# Binding a loop-rich surface of cytochrome c

How does a small protein grip a surface made largely of loops? On this cytochrome c from Burkholderiales, the site mixes hydrophobic side chains with charges and exposed backbone, so a binder must make up for the water it displaces from each.

The target sequence: MTRPDPSLRQTLAGLLLPLLAAGFCPAAQAAEDTQTQRGRELFTAKAAPPCATCHTLAAAGSSGEIGPVLDELKPDAARVRRVLQSGLGVMPSYAGKLDAADIEALAQFVSRSAGAVKP

Our starting minibinder, 73 residues long: DPMLAELFKEFMAEIEAAGDFKLPEELMPEFLRKVREKVGPEADSPAGRKRVKKAFAKEMREYQKRLFLSNNQ

Backbone model:
Amino acid sequence: MTRPDPSLRQTLAGLLLPLLAAGFCPAAQAAEDTQTQRGRELFTAKAAPPCATCHTLAAAGSSGEIGPVLDELKPDAARVRRVLQSGLGVMPSYAGKLDAADIEALAQFVSRSAGAVKP
Amino acid sequence: DPMLAELFKEFMAEIEAAGDFKLPEELMPEFLRKVREKVGPEADSPAGRKRVKKAFAKEMREYQKRLFLSNNQ
């Protein structure tokens, strides 16, 4: 006579695979966070002038009113990179102020944070 | 309107102090007209001057947006 006994519950050690939930690797997140962290730093403070002074971007907490609202404009990364290199209208060029890695970090941060379809 | 022209010069001075910004002078009459339409005749108060400078910032923002969108084509 086999009867599943509800109290015959095995130690749930095998069902307690929380290490699967805790097993996601921080290393992959660390690589992406480094470039994103640099882009955020440049946007808010380290670029001269800081992008936040003129632009609104919700992810950066900025409310600059002189330049286009980036959340609305949704520029892709290639467009941001090009404008940072050459300037556009009243926006200055950063080519002599930021190196290529910093320009790329800004481009990725802005495009992804504004919600561009193709960063 | 001499008061709007004065406030526009103040606005541009603040922008130029922040960096190497330049606005083509031929755009000034259009900016003044658009701002006059939005703020009306009462720009003399401190609140009114602030509204005028906000309107200039909005027109500048729209100009830069149009430039970006045309450059996308």
């Amino acid at each position: 006579m086999t009867r599943p006994d509800p109290s015959l519950r095995q130690t749930l050690a095998g069902l307690l695979l929380p290490l699967l939930a805790a097993g996601f690797c921080p290393a992959a997140q660390a690589a992406e966070d480094t470039q994103t962290q640099r882009g955020r730093e440049l946007f808010t403070a380290k670029a001269a002038p800081p992008c936040a002074t003129c632009h609104t971007l919700a992810a950066a907490g900025s409310s600059g009113e002189i330049g286009p609202v980036l959340d609305e404009l949704k520029p892709d990364a290639a467009r941001v990179r090009r404008v940072l290199q050459s300037g556009l209208g009243v926006m200055p060029s950063y080519a002599g102020k930021l190196d290529a890695a910093d320009i790329e970090a800004l481009a990725q941060f802005v495009s992804r944070s504004a919600g561009a379809v193709k960063p | 309107d001499p008061m709007l022209a004065e406030l526009f010069k103040e606005f541009m001075a603040e922008i130029e102090a922040a960096g190497d910004f330049k606005l083509p002078e031929e755009l000034m009459p259009e900016f003044l007209r658009k701002v006059r339409e939005k703020v009306g005749p009462e720009a003399d108060s401190p609140a009114g001057r602030k509204r005028v400078k906000k309107a200039f910032a909005k027109e500048m923002r729209e100009y830069q947006k149009r430039l970006f969108l045309s450059n996308n084509q």

Every structure and outcome here is computed, and none comes from measurement.

At the start, the binder's third helix lies across two target stretches, Glu65 to Pro68 and Leu88 to Val90. We compare each design with the best so far, which we call the reference.

## F21S

With F21S, predicted affinity decreases. Phe21, in a binder loop, rests against target Pro92, whereas the serine design cannot be placed with confidence. Losing the ring's nonpolar surface is a likely cause, and we keep phenylalanine.

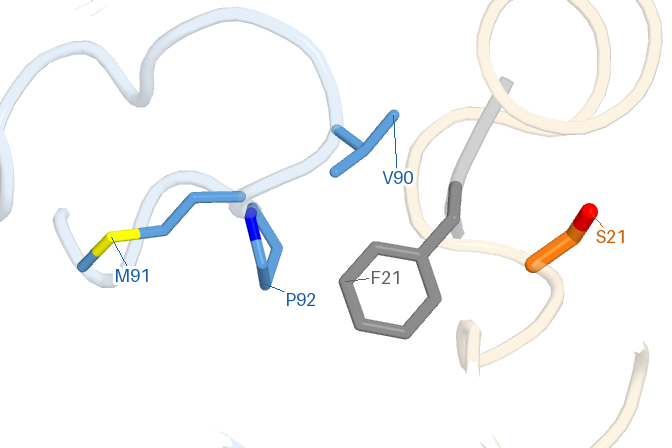
F21S laid onto the earlier pose near target Val90, Met91 and Pro92, with the old side chain gray, the new one orange and target residues blue. Dashes in these pictures mark polar contacts in a single prediction; some don't hold up in repeat predictions, and the text doesn't count them.

## D20P + K22H

D20P + K22H leaves predicted affinity about the same. In the binder loop, Asp20 has no steady partner, and proline only grazes target Pro49, Pro92 and Lys97. Lysine and histidine alike just brush target Val90. Both positions seem peripheral, and the reference stands.

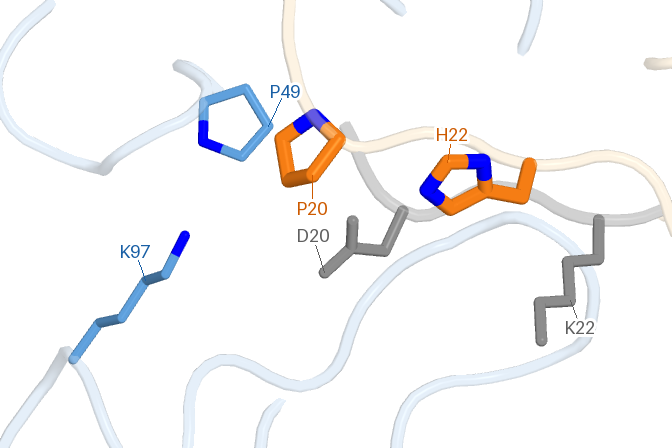
D20P + K22H with target Pro49 and Lys97.

## R61M + F68D

R61M + F68D decreases predicted affinity sharply. On the binder's third helix, Arg61 hydrogen-bonds to the backbone of target Glu65, while Phe68 lies against target Leu73, Pro75, Arg79 and Leu88. Methionine lacks arginine's donor groups, and aspartate brings charge to a largely nonpolar patch. Either could explain why no reliable pose emerges.

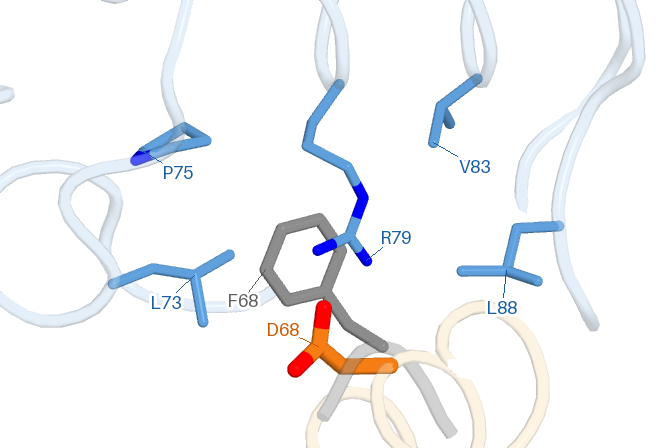
F68D on the earlier pose, among target Leu73, Pro75, Arg79, Val83 and Leu88.

## M60D + L67N

For M60D + L67N, the decrease in predicted affinity is large. Binder Met60 covers target Ile66 and Val90, and binder Leu67 meets target Leu88. The new design has no dependable placement, plausibly because polar groups give up water here and get no hydrogen bonds in return.

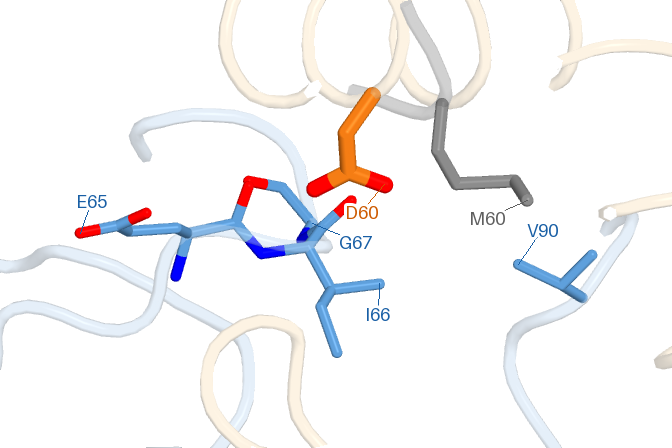
M60D on the earlier pose, near target Ile66 and Val90.

## Q64R

Q64R alone decreases predicted affinity steeply. Binder Gln64 fits against target Pro68, Gly89 and Val90 and hydrogen-bonds to the target backbone at Leu88 and Val90. An amide both donates and accepts hydrogen bonds, while the longer arginine side chain only donates, which may be why the pose becomes uncertain.

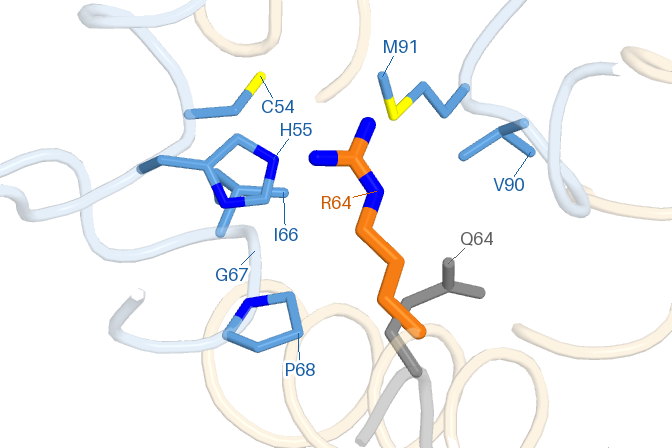
Q64R with target Ile66, Pro68, Val90 and Met91.

## A57G

With A57G, predicted affinity increases greatly. Alanine and glycine at this third-helix position both just skim target Glu65 and Ile66, so local contacts do not explain it.

Elsewhere, the interface rearranges. Binder Phe21 trades target Pro92 for Gly89, binder Leu23 takes over that proline, and binder Pro24 meets target Ile66 as binder Ile15 lets go. The gain may come from this reseating. This design becomes the reference.

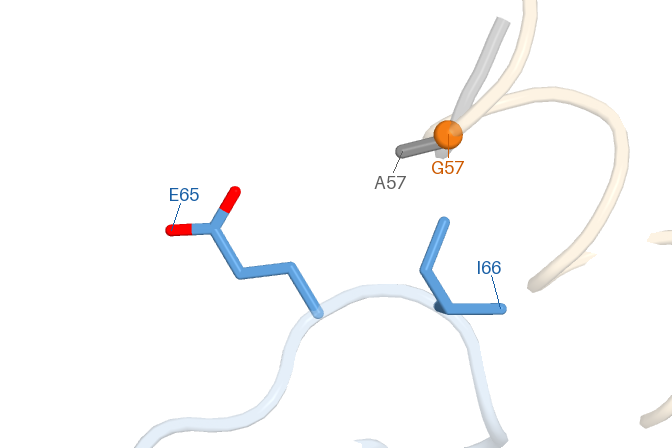
A57G beside target Glu65 and Ile66.

## F21R + P24A

Predicted affinity decreases sharply with F21R + P24A. In the reference, binder Phe21 covers target Gly89 and Val90, and Pro24, in the binder's second helix, meets target Ile66 and Val90. Replacing both rings probably strips away this nonpolar cover, and no convincing pose remains.

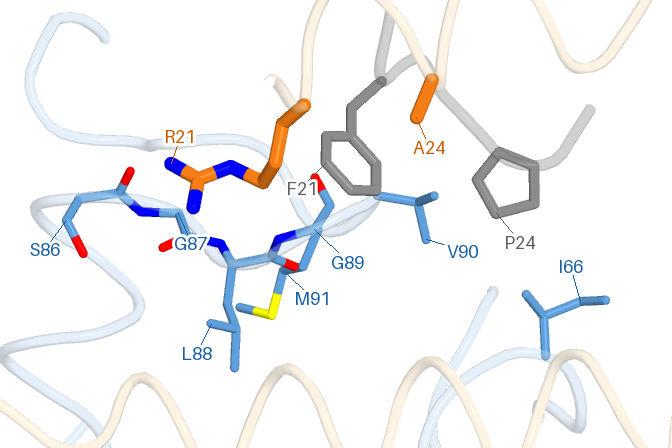
F21R + P24A on the earlier pose, near target Ile66, Gly89 and Val90.

## M12H

M12H brings a large decrease in predicted affinity. Met12, in the binder's first helix, hardly reaches target Val90, yet the histidine design cannot be placed reliably. The contacts leave this unexplained; perhaps methionine supports the binder's own fold.

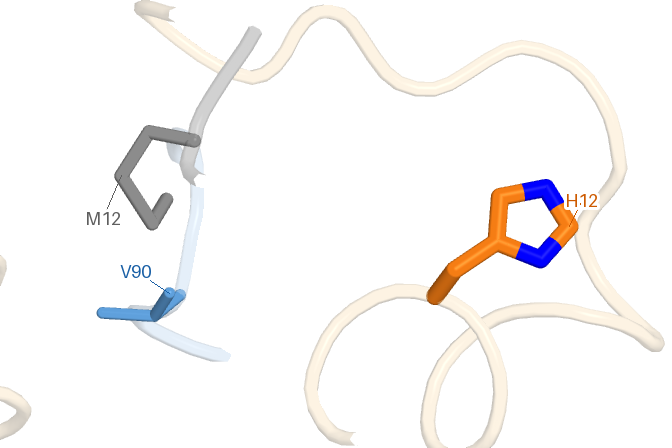
M12H on the earlier pose, with target Val90.

## F21Y + G57V

F21Y + G57V increases predicted affinity. Tyrosine keeps the ring's contacts with target Gly89 and Val90, while valine presses against target Glu65 and Ile66, which glycine scarcely reaches. That added packing may help, although we cannot divide the credit. Both changes pass into the new reference.

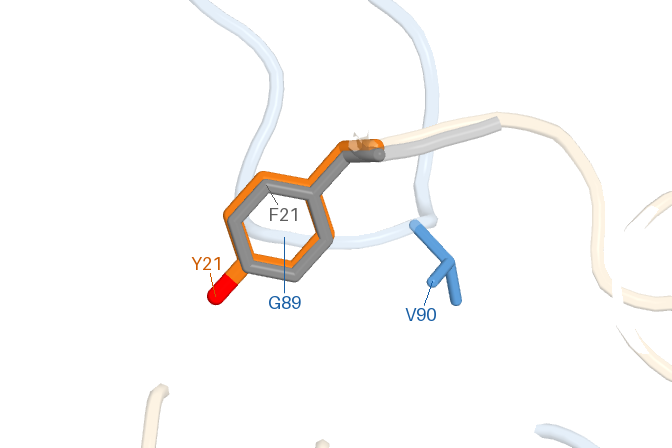
F21Y beside target Gly89 and Val90.

## K65R + L69V

Predicted affinity holds roughly steady with K65R + L69V. On the binder's third helix, arginine meets target Pro68 just as lysine does, and valine loses only leucine's faint touch on target Leu73. The interface seems little affected, and neither change is kept.

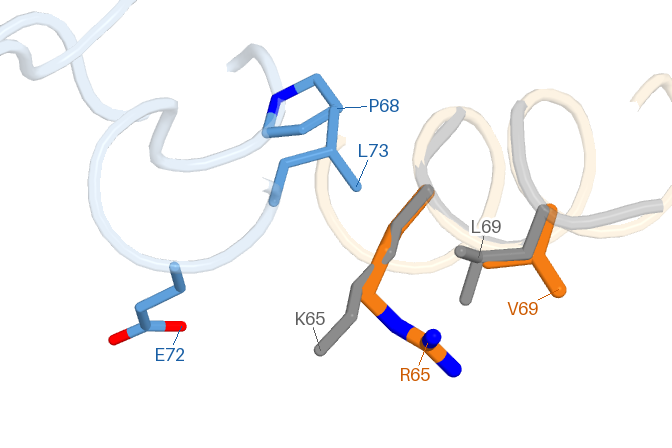
K65R + L69V with target Pro68, Glu72 and Leu73.

## V57F + M60I

V57F + M60I decreases predicted affinity. Binder Phe57 keeps target Ile66 but loses Glu65, and binder Ile60 keeps target Val90 but loses Ile66. Target Ile66 also loses its contact with binder Phe56 and its backbone hydrogen bond with binder Arg61, while binder Phe68 leaves target Val83. Both replacements are hydrophobic, so shape is the likelier problem.

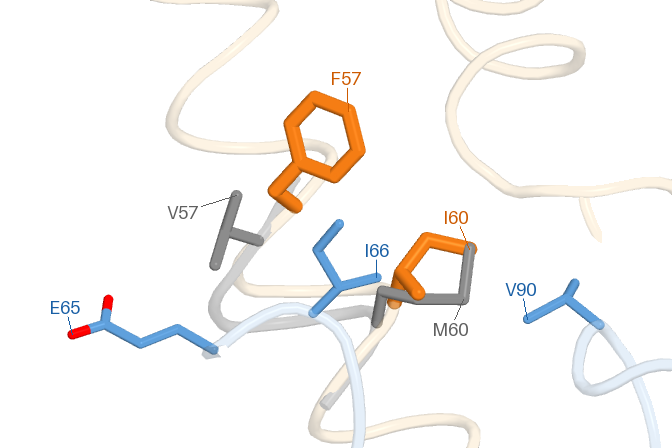
V57F + M60I with target Glu65, Ile66 and Val90.

## R61V + F68L

With R61V + F68L, predicted affinity decreases greatly. Binder Val61 still touches the target loop, but lacks arginine's hydrogen bonds to the backbone of target Glu65 and Ile66. Binder Leu68 retains target Leu73, Arg79 and Leu88 but misses Pro75 and Val83, and binder Gln64 slips off target Gly89. Lost hydrogen bonds and reduced coverage may both contribute.

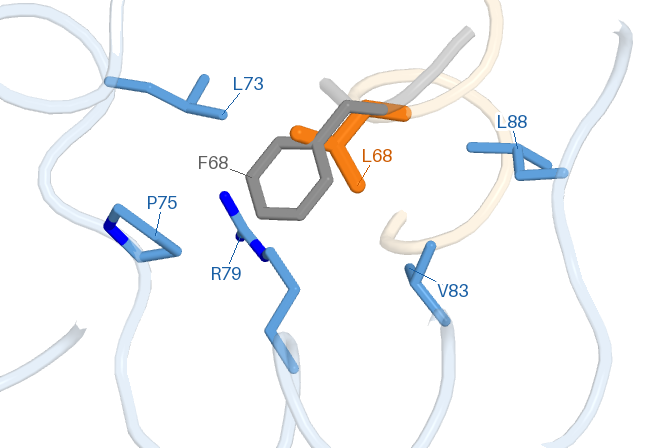
F68L among target Leu73, Pro75, Arg79, Val83 and Leu88.

## R61G + Q64S

R61G + Q64S produces a steep decrease in predicted affinity. Binder Arg61 and Gln64 both use their side chains to bond to target backbone. Glycine has no side chain, and serine is probably too short to substitute, consistent with the lack of a trustworthy pose.

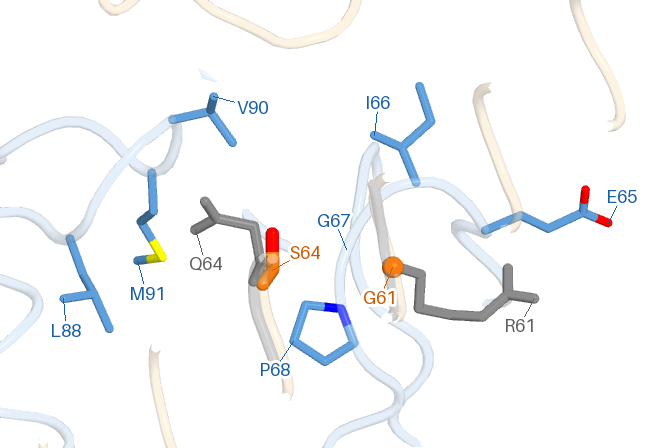
R61G + Q64S with target Glu65, Ile66, Leu88 and Val90.

## Y21N

Predicted affinity decreases strongly with Y21N. Binder Tyr21 lies over target Gly89 and Val90, while the asparagine design finds no assured placement. As with serine earlier, a small polar group seems a poor substitute for a broad ring.

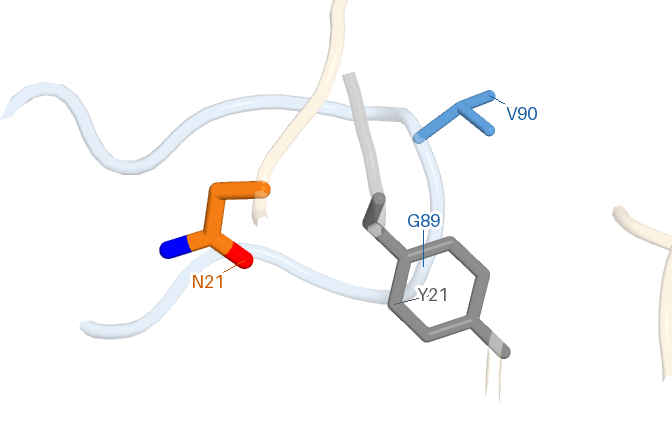
Y21N on the earlier pose, beside target Gly89 and Val90.

## Y21W

Y21W leaves predicted affinity essentially unchanged. Tryptophan covers target Gly89 and Val90 as tyrosine does, although binder Gln64 loses touch with that glycine. A larger aromatic ring appears to be tolerated, and tyrosine stays in the reference.

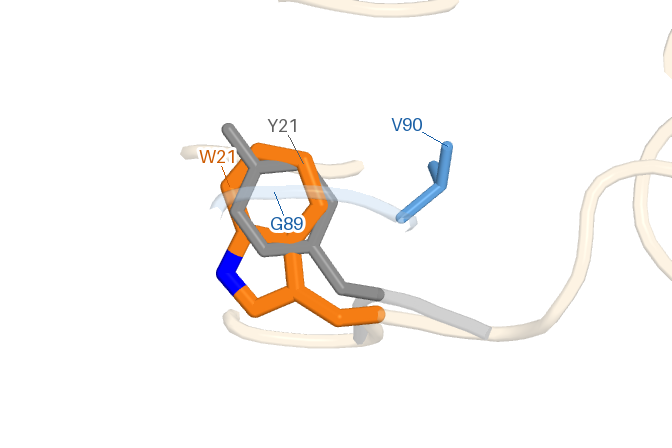
Y21W beside target Gly89 and Val90.

## P24W + V57Y

For P24W + V57Y, predicted affinity decreases. Each new side chain keeps its predecessor's partners, and binder Arg61 gains contact with target Ile66. However, binder Phe56 and Met60 lose that isoleucine, and binder Leu23 loses target Pro92. The added bulk may hold these neighbors away from the surface.

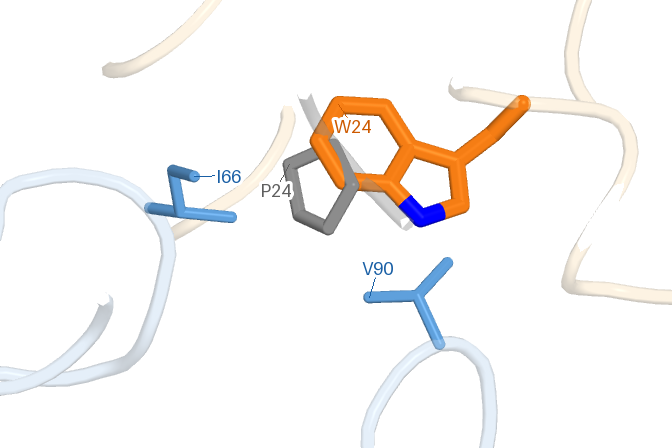
P24W near target Ile66 and Val90, with the old binder laid onto the new pose.

## Y21L

Y21L decreases predicted affinity sharply. Leucine sits on target Val90 and Pro92, where tyrosine covers Gly89 and Val90. Binder Leu23 loses target Pro92, and binder Pro24 and Phe56 lose target Ile66. Hydrophobicity alone seems insufficient: a flat ring may lie against glycine's exposed backbone in a way that a branched chain cannot.

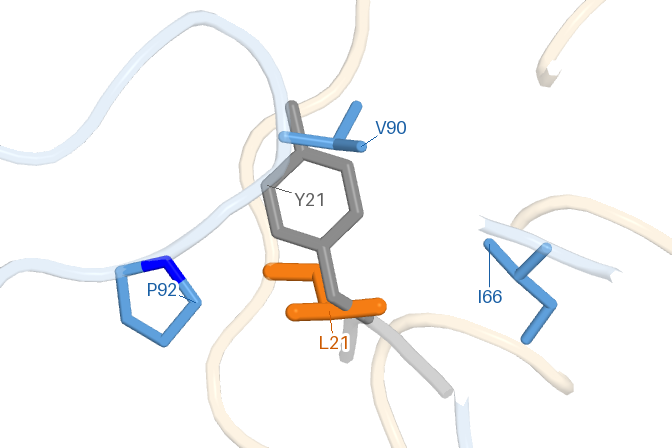
Y21L near target Ile66, Val90 and Pro92, with the old binder laid onto the new pose.

## L23I + N72V

L23I + N72V gives a large decrease in predicted affinity. Binder Leu23 rests on target Pro92, while Asn72, in the binder's tail, only grazes target Arg79. The new pose is uncertain. Isoleucine branches closer to the backbone and might disturb the binder loop, but neither change is tested alone.

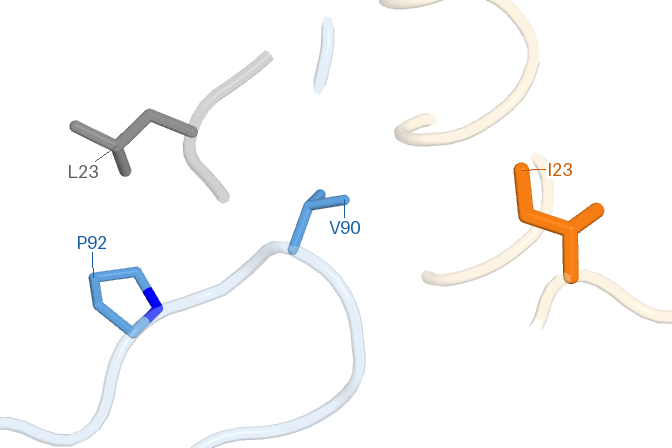
L23I on the earlier pose, near target Val90 and Pro92.

## L27S + R61K

With L27S + R61K, predicted affinity decreases greatly. Binder Lys61 keeps the backbone-to-backbone bond with target Ile66 and touches target Glu65, but without arginine's hydrogen bond there. Serine, in the binder's second helix, loses leucine's light contact with target Val90. Positive charge may be insufficient at binder position 61, or serine may loosen the fold.

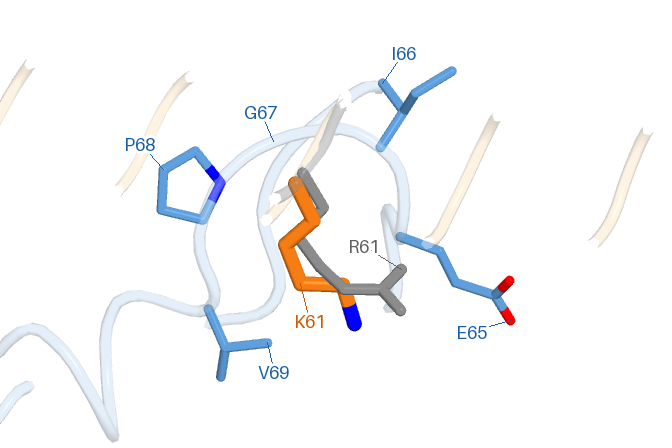
R61K beside target Glu65 through Val69.

## What this target wants

The best design overall is the starting binder with F21Y + A57V, the valine arriving by way of glycine. Its predicted affinity is far higher than at the start, and its interface is modelled with confidence.

Its sequence: DPMLAELFKEFMAEIEAAGDYKLPEELMPEFLRKVREKVGPEADSPAGRKRVKKAFVKEMREYQKRLFLSNNQ

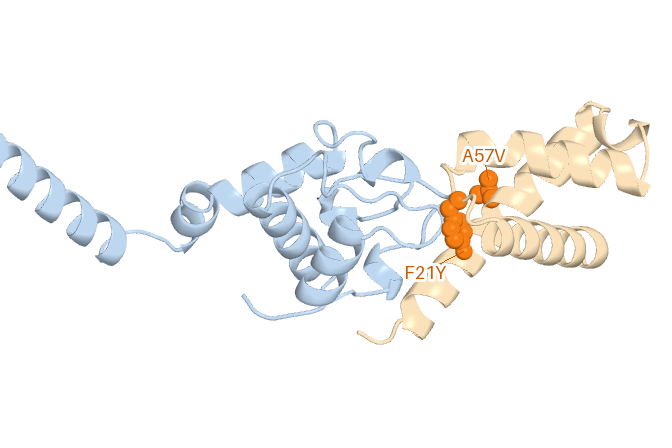
The final complex, with the target pale blue, the binder pale orange and side chains that differ from the start as orange spheres.

The predictions favor a binder helix that hydrogen-bonds to the target's loop backbone, with Arg61 reaching target Glu65 and Ile66, and Gln64 reaching target Leu88 and Val90. Around those bonds, they favor fitted nonpolar packing. Binder Phe56, Val57 and Met60 gather around target Ile66, binder Leu67 meets target Leu88, and binder Phe68 spans the patch around target Pro75 and Val83.

Beside that helix, they favor an aromatic ring at binder position 21 over target Gly89 and Val90, supported by binder Leu23 and Pro24. Single changes give the clearest case for this ring and for binder Gln64 and Met12, the last despite its slight contact. Most other preferences rest on paired changes or contacts alone.

The predictions argue against polar replacements on the nonpolar patches, against exchanging the side chains that bond to target backbone, and against crowding binder positions 24 and 57 with large rings.